Client: What is the target?

Consultant: It is pyridoxamine 5'-phosphate oxidase from Pontimonas, or possibly one domain of it. The site includes a helical stretch, the loop after it and parts of nearby strands and loops.

Client: The target sequence is: MDTSSDSPVTELTTEECWQLLASHEVGRLATTAGGVLDIFPITYVVDNESLVFRTGPGTKLVELTINENVAFEIDHYDDREGYSVVLHGHAQQLDTMSEVDQAKTLGIPDLFPTERPRVVRINPTHITGRRFRRS

The starting binder, a nanobody, is: QVQLVESGGGLVQAGGSLRLSCAASGYTDSLSAMGWFRQAPGKEREGVAAMYLLSGITLYADSVKGRFTISRDKGKNTVYLQMDSLKPEDTATYYCAAREAGYSVIREVHWGQGTQVTVSS

Backbone model:
């Protein structure tokens, strides 16, 4: 190895991305509607190569109902390594009694409680991940 | 193409009511949700109400819950926003929006031209 550009940055496989997503409870959801870009934390679970979370029925859910295109991100950094996973997808409110009942069994963490929660699934369209190693 | 035309805006006294209409025309069979957004001068556009067209499920921003009602015509081409107990804070340009269904990576969102609602004290 002859340079500091012995760069440890690698791309993660899709399988590695899903494993990392499954190991986290909180990520950042990015939304846009009507020219407004927003980012906020959600607690989620991985379910069949998708993400499921709860949110309130207010302004954010109205905006997601009209513009379902979202991005989602997790990351980790310590003194040995760092990684990030970015996922793009479509947000879909689960709205049948069967879908809502199934979602109750997923064990979504309640770290950011909201009134009268609604359940949303993010169906992925693209997932990427990168890993960086430190000396 | 889908075209959205809003109507029903105007000037009203606080405590009054207005009913906005949004007529959708063109290739409307692909629409899966419609809703209303608003933008006050100097503010970002915000969501107000939405409806899933097939199931009829409705959603509202907290600031309008209990005062505004989204509904649709049985003909399925027109969506309404009934606005009751209007406040000066509701003054904004109101936009109709519609989302297409489908399997594309990016689903199209259509916007109307906007209609002005002014609530005077």
């Amino acid at each position: 190895m002859d340079t500091s550009s012995d760069s440890p940055v690698t791309e993660l496989t899709t399988e590695e991305c899903w494993q990392l997503l499954a190991s986290h409870e909180v990520g950042r959801l990015a939304t846009t509607a009507g020219g407004v870009l927003d980012i906020f934390p959600i607690t989620y679970v991985v379910d069949n190569e998708s993400l499921v979370f709860r949110t309130g029925p207010g302004t954010k859910l109205v905006e997601l109902t009209i513009n379902e295109n979202v991005a989602f991100e997790i990351d980790h950094y310590d003194d040995r390594e760092g990684y990030s996973v970015v996922l793009h997808g479509h947000a879909q409110q689960l709205d049948t009694m069967s879908e809502v009942d199934q979602a109750k069994t997923l064990g979504i963490p309640d770290l950011f409680p909201t009134e009268r929660p609604r359940v949303v699934r993010i169906n992925p369209t693209h997932i990427t991940g990168r890993r960086f190693r430190r000396s | 193409q889908v075209q959205l035309v809003e109507s029903g805006g105007g000037l009203v006294q606080a405590g009054g009511s207005l009913r906005l209409s949004c007529a959708a025309s063109g290739y409307t069979d692909s629409l899966s949700a419609m809703g209303w957004f608003r933008q006050a001068p100097g503010k970002e556009r915000e969501g107000v109400a939405a409806m899933y067209l097939l199931s009829g499920i409705t959603l509202y921003a907290d600031s309008v819950k209990g005062r505004f009602t989204i509904s649709r015509d049985k003909g399925k081409n027109t969506v309404y926003l009934q606005m009751d107990s209007l406040k000066p804070e509701d003054t904004a340009t109101y936009y109709c929006a519609a989302r297409e269904a489908g399997y594309s990576v990016i689903r199209e969102v259509h916007w109307g031209q906007g209609t002005q609602v002014t609530v005077s004290s």

How should I read your answers?

Consultant: All structures and outcomes here are computed, and none has been checked by experiment. Residues are numbered sequentially along each chain, without an antibody numbering scheme. Each variant is compared with the template, meaning the leading design at that point.

Client: What about G to L at position 35, in CDR1, with Y to V at position 52, in CDR2?

Consultant: The pair is predicted to weaken binding, so the template stays. Binder G35 only grazes target I66, while binder Y52 lies against target T65 and Q93 and hydrogen bonds to T65. The variant cannot be placed reliably. Leucine may crowd I66, or valine may be a poor replacement for the ring; the two effects cannot be separated.

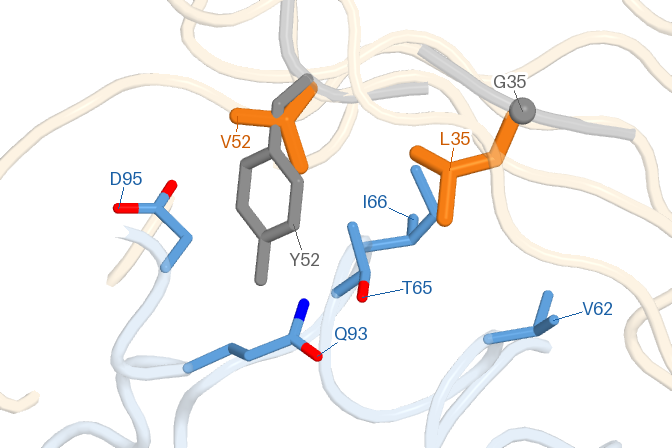
G to L at 35 and Y to V at 52, overlaid on the earlier pose near target T65, I66 and Q93, with old side chains gray, new ones orange and target residues blue. Each close-up shows one of several predicted models, with close polar atoms joined by dashes; only those that persist from model to model count as bonds in the text.

Client: And Y to Q at position 52, with A to G at position 101, in CDR3?

Consultant: This variant is predicted to strengthen binding and becomes the template. Binder Q52 still rests against target T65 but gives up the hydrogen bond and the contact with Q93. Position 101 makes no lasting contact as either residue. The contacts do not explain the gain, and neither mutation can be credited alone.

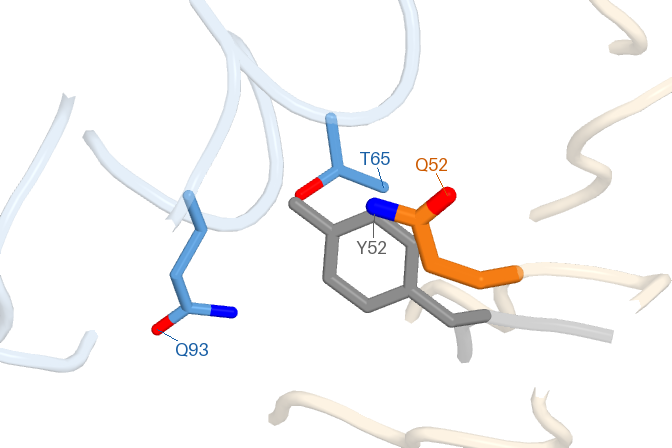
Y to Q at 52, beside target T65 and Q93.

Client: What does R to H at position 107, in CDR3, do?

Consultant: It is predicted to strengthen binding and is carried forward. Binder R107 forms a salt bridge with target E68 and a hydrogen bond to H90. Histidine loses both but hydrogen bonds to E68, while keeping the packing against H90 and a backbone hydrogen bond to target N69. Perhaps a compact polar ring fits here more easily than a long, flexible arginine.

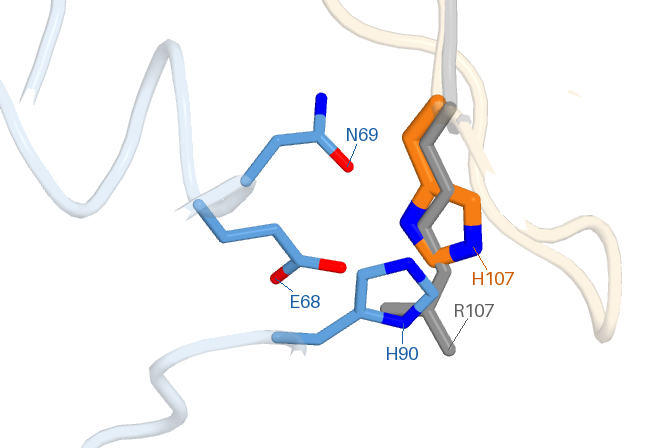
R to H at 107, with target E68, N69 and H90.

Client: How about R to N at position 99 with V to D at position 109, both in CDR3?

Consultant: Together they are predicted to weaken binding greatly, and both are dropped. Binder R99 hydrogen bonds to the backbone of target T65 and I66, lies along I66 and E68, and forms a salt bridge with E68. Binder V109 sits against target I66 and N67. No dependable pose emerges for the variant. Removing a positive charge and adding a negative one near E68 is a plausible cause.

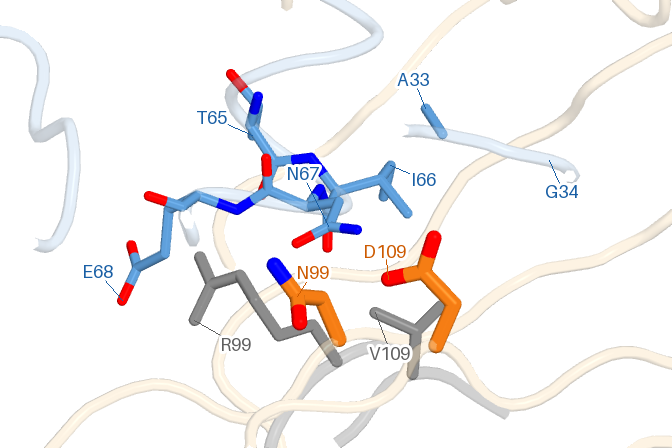
R to N at 99 and V to D at 109, overlaid on the earlier pose near target I66, N67 and E68.

Client: Suppose we take R to S at position 99 and H to L at position 107?

Consultant: That is predicted to weaken binding sharply, so the template is unchanged. Both original side chains bond to target E68. Serine is short and uncharged, and leucine's side chain cannot hydrogen bond, so the carboxylate may lose both partners. The pose is too uncertain to confirm this.

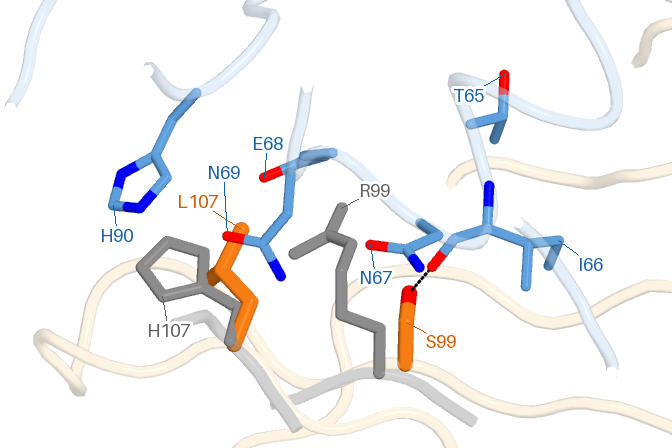
R to S at 99 and H to L at 107, with target T65, E68 and H90.

Client: And R to Y at position 99 alone?

Consultant: It is predicted to weaken binding severely and is discarded. The model finds no convincing arrangement for the complex. Tyrosine is large and can donate a hydrogen bond, but it presumably cannot match arginine's combination of charge for target E68 and several donors for the nearby backbone.

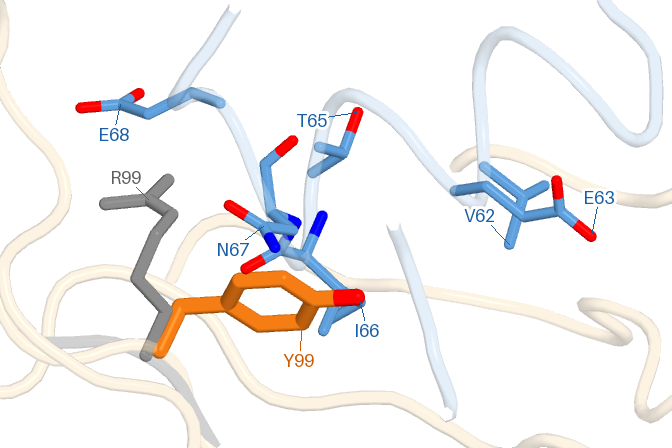
R to Y at 99, overlaid on the earlier pose near target T65, I66 and E68.

Client: What happens with V to H at position 109?

Consultant: The mutation is predicted to weaken binding by a wide margin, so valine stays. Histidine keeps the contact with target N67 and adds hydrogen bonds to E68 and the I66 backbone. However, valine's packing against I66 goes, as does a backbone hydrogen bond from binder V105 to target H90. The nonpolar contact may be worth more than the new bonds, which must compete with water.

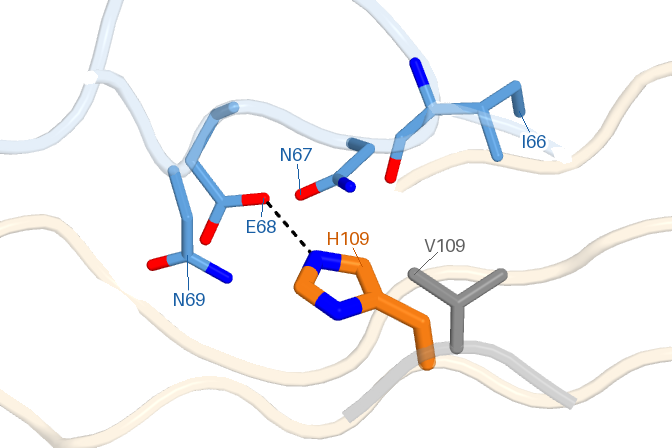
V to H at 109, with target I66, N67 and E68.

Client: What about A to T at position 33, in CDR1?

Consultant: It is predicted to weaken binding considerably and is not kept. Binder A33 just brushes target T65 and I66, and with threonine the binder has no clear placement. A light contact need not mean spare room: the branched side chain may crowd the helix.

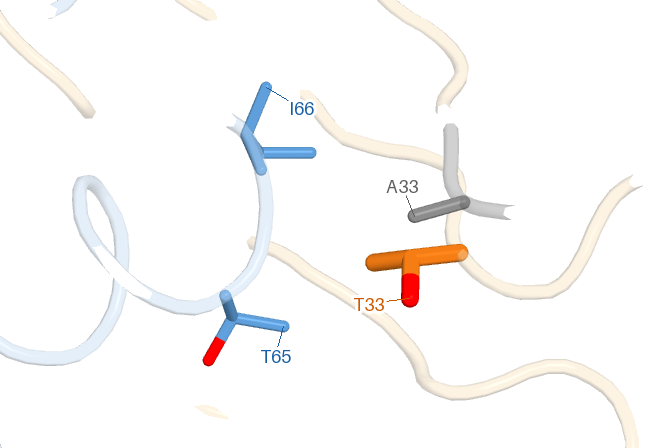
A to T at 33, beside target T65 and I66.

Client: And G to P at position 35, with A to P at position 97, at the base of CDR3?

Consultant: These are predicted to weaken binding drastically, leaving the template as it is. Both original residues lightly touch target I66, and the variant's pose is unresolved. Proline restricts the backbone and removes its amide hydrogen, so either mutation might distort the nanobody's fold beneath the interface.

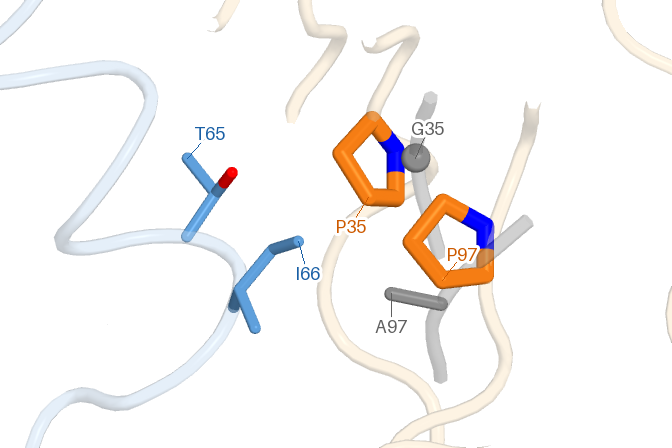
G to P at 35 and A to P at 97, near target T65 and I66.

Client: How does S to L at position 104, in CDR3, fare?

Consultant: It is predicted to weaken binding markedly, so serine remains. Binder S104 skims target H90, whereas leucine finds no consistent partner. A hydrogen bond appears elsewhere, between binder S55 and target D95. These small changes do not account for so large a loss.

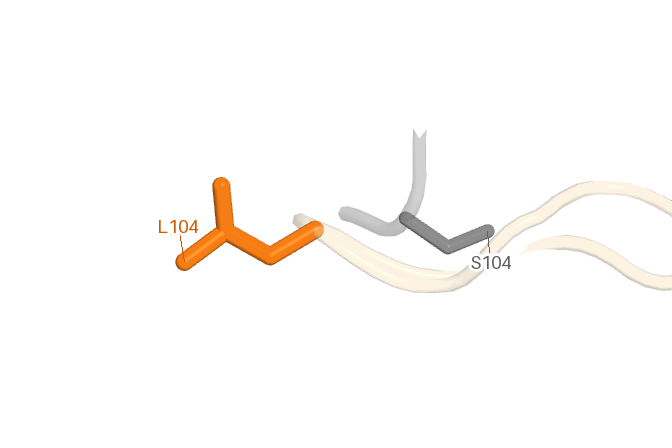
S to L at 104, with the earlier binder overlaid on the new pose and no target residue near enough to draw.

Client: What about R to A at position 99?

Consultant: Alanine is predicted to weaken binding heavily and is set aside. A methyl group offers nothing like arginine's bonds to target E68 and the backbone of T65 and I66, and no trustworthy pose results. Since bulky tyrosine also fares badly, arginine's particular chemistry seems to matter here.

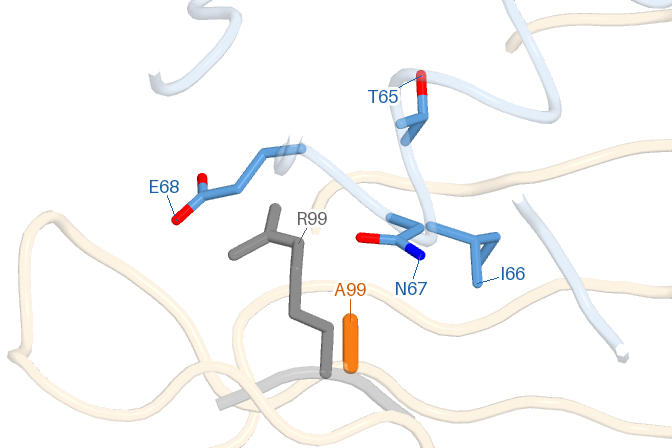
R to A at 99, with target T65, I66 and E68.

Client: And H to L at position 107 by itself?

Consultant: It too is predicted to weaken binding greatly, so histidine is retained. The complex is poorly defined even with binder R99 present. Leucine could in principle lie against target H90, but unlike arginine and histidine it cannot bond to E68, which suggests this position needs a polar donor.

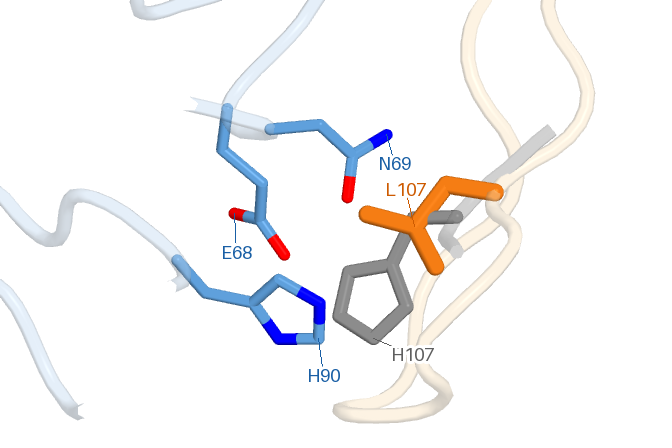
H to L at 107, with target E68, N69 and H90.

Client: What does Y to E at position 103, in CDR3, do?

Consultant: It is predicted to strengthen binding and joins the template. Neither residue makes persistent contact with the target, so the interface offers no direct explanation. Glutamate might suit an exposed position or alter the loop's shape, but that is conjecture.

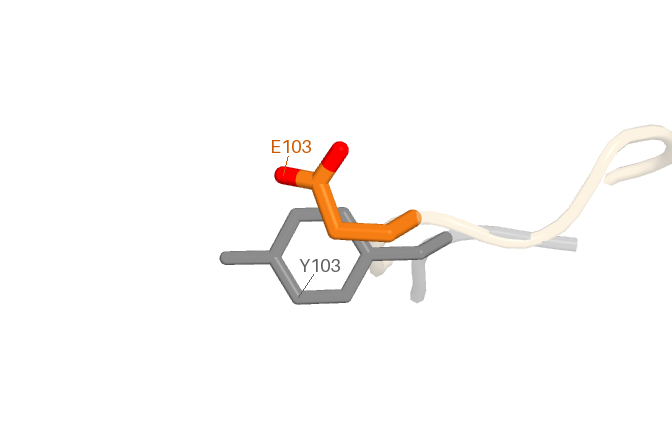
Y to E at 103, with no target residue near enough to draw.

Client: How about I to S at position 57, in CDR2, with I to S at position 106, in CDR3?

Consultant: The combination is predicted to strengthen binding, and both enter the template. Position 57 trades its contact with target D95 for a faint one with R118, and position 106 lets go of target N69. Binder S55 gains a hydrogen bond to D95, and binder L59 meets target P57. Two backbone hydrogen bonds disappear, from binder V105 to target H90 and from binder H107 to target N69. Taking nonpolar side chains away from polar neighbours may let the binder settle better, though neither mutation is isolated.

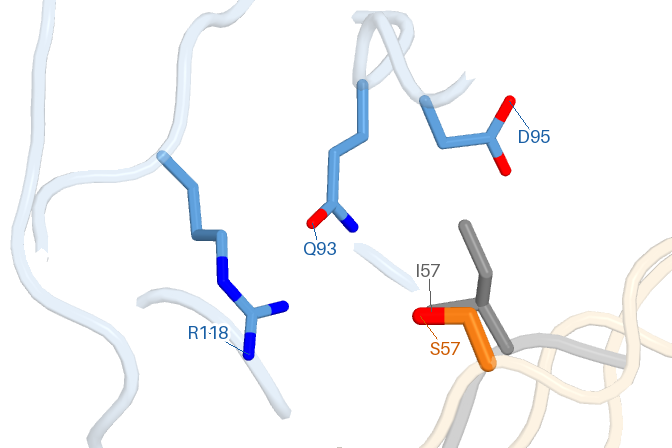
I to S at 57, with target Q93, D95 and R118.

Client: And A to Y at position 50, in CDR2?

Consultant: That is predicted to weaken binding substantially and is left out. Binder A50 nestles against target V62, T65 and I66, and the variant has no credible placement. A methyl group probably fills this space already, leaving no room for a ring.

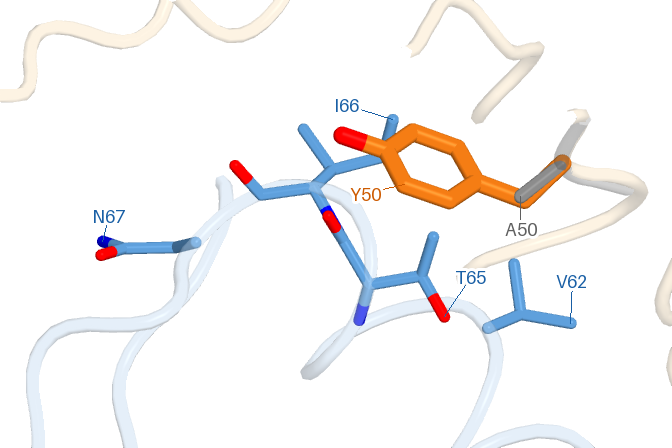
A to Y at 50, overlaid on the earlier pose near target V62, T65 and I66.

Client: What about S to W at position 57 with V to I at position 109?

Consultant: The pair is predicted to weaken binding, so neither is adopted. Tryptophan lies against target D95 and R118, where serine only grazes R118, and isoleucine keeps valine's contacts with target I66 and N67. Bulk beside charged residues may be unhelpful, or isoleucine may be a little too big. Added contact does not guarantee a better prediction.

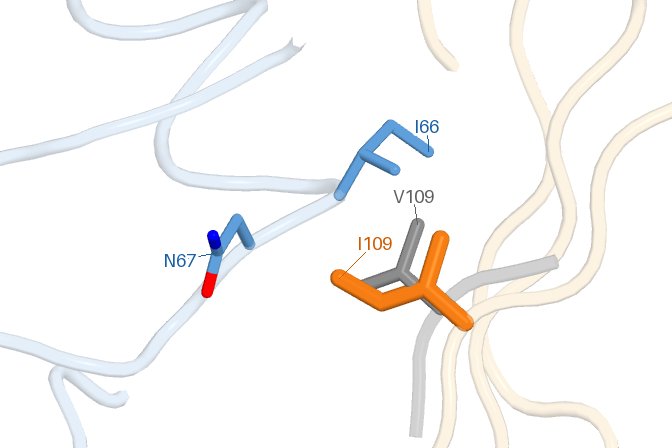
V to I at 109, beside target I66 and N67.

Client: Which design comes out best overall?

Consultant: The current template, which is predicted to bind far more strongly than the start and has a confidently modelled interface. It carries Q52, S57, G101, E103, S106 and H107.

Its sequence is: QVQLVESGGGLVQAGGSLRLSCAASGYTDSLSAMGWFRQAPGKEREGVAAMQLLSGSTLYADSVKGRFTISRDKGKNTVYLQMDSLKPEDTATYYCAAREGGESVSHEVHWGQGTQVTVSS

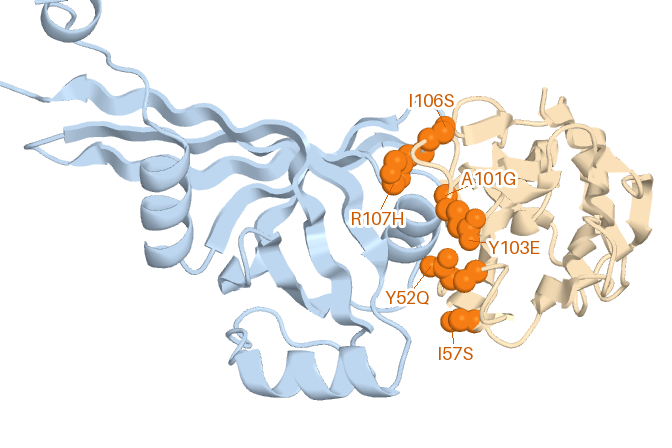
The whole final complex, with the target pale blue, the binder pale orange and side chains that differ from the start as orange spheres.

Client: So what does this target want from a binder?

Consultant: The predictions favor a close fit around target V62, T65 and I66, with polar partners for target E68. On the binder, that means arginine at 99, a donor at 107, preferably histidine, and a compact nonpolar residue such as valine at 109. They favor small residues facing the helix at 33 and 50, and probably at 35. Binder framework residues F37, E44, G47, A61 and W111 also make contacts, but no variant probes them.

Toward the edges, the favored design has polar residues at 52, 57, 103 and 106, although only the mutation at 103 is assessed alone. The predictions argue against bulk facing the helix, prolines at 35 and 97 together, leucine at 104, histidine at 109 and, above all, taking away either binder partner of target E68.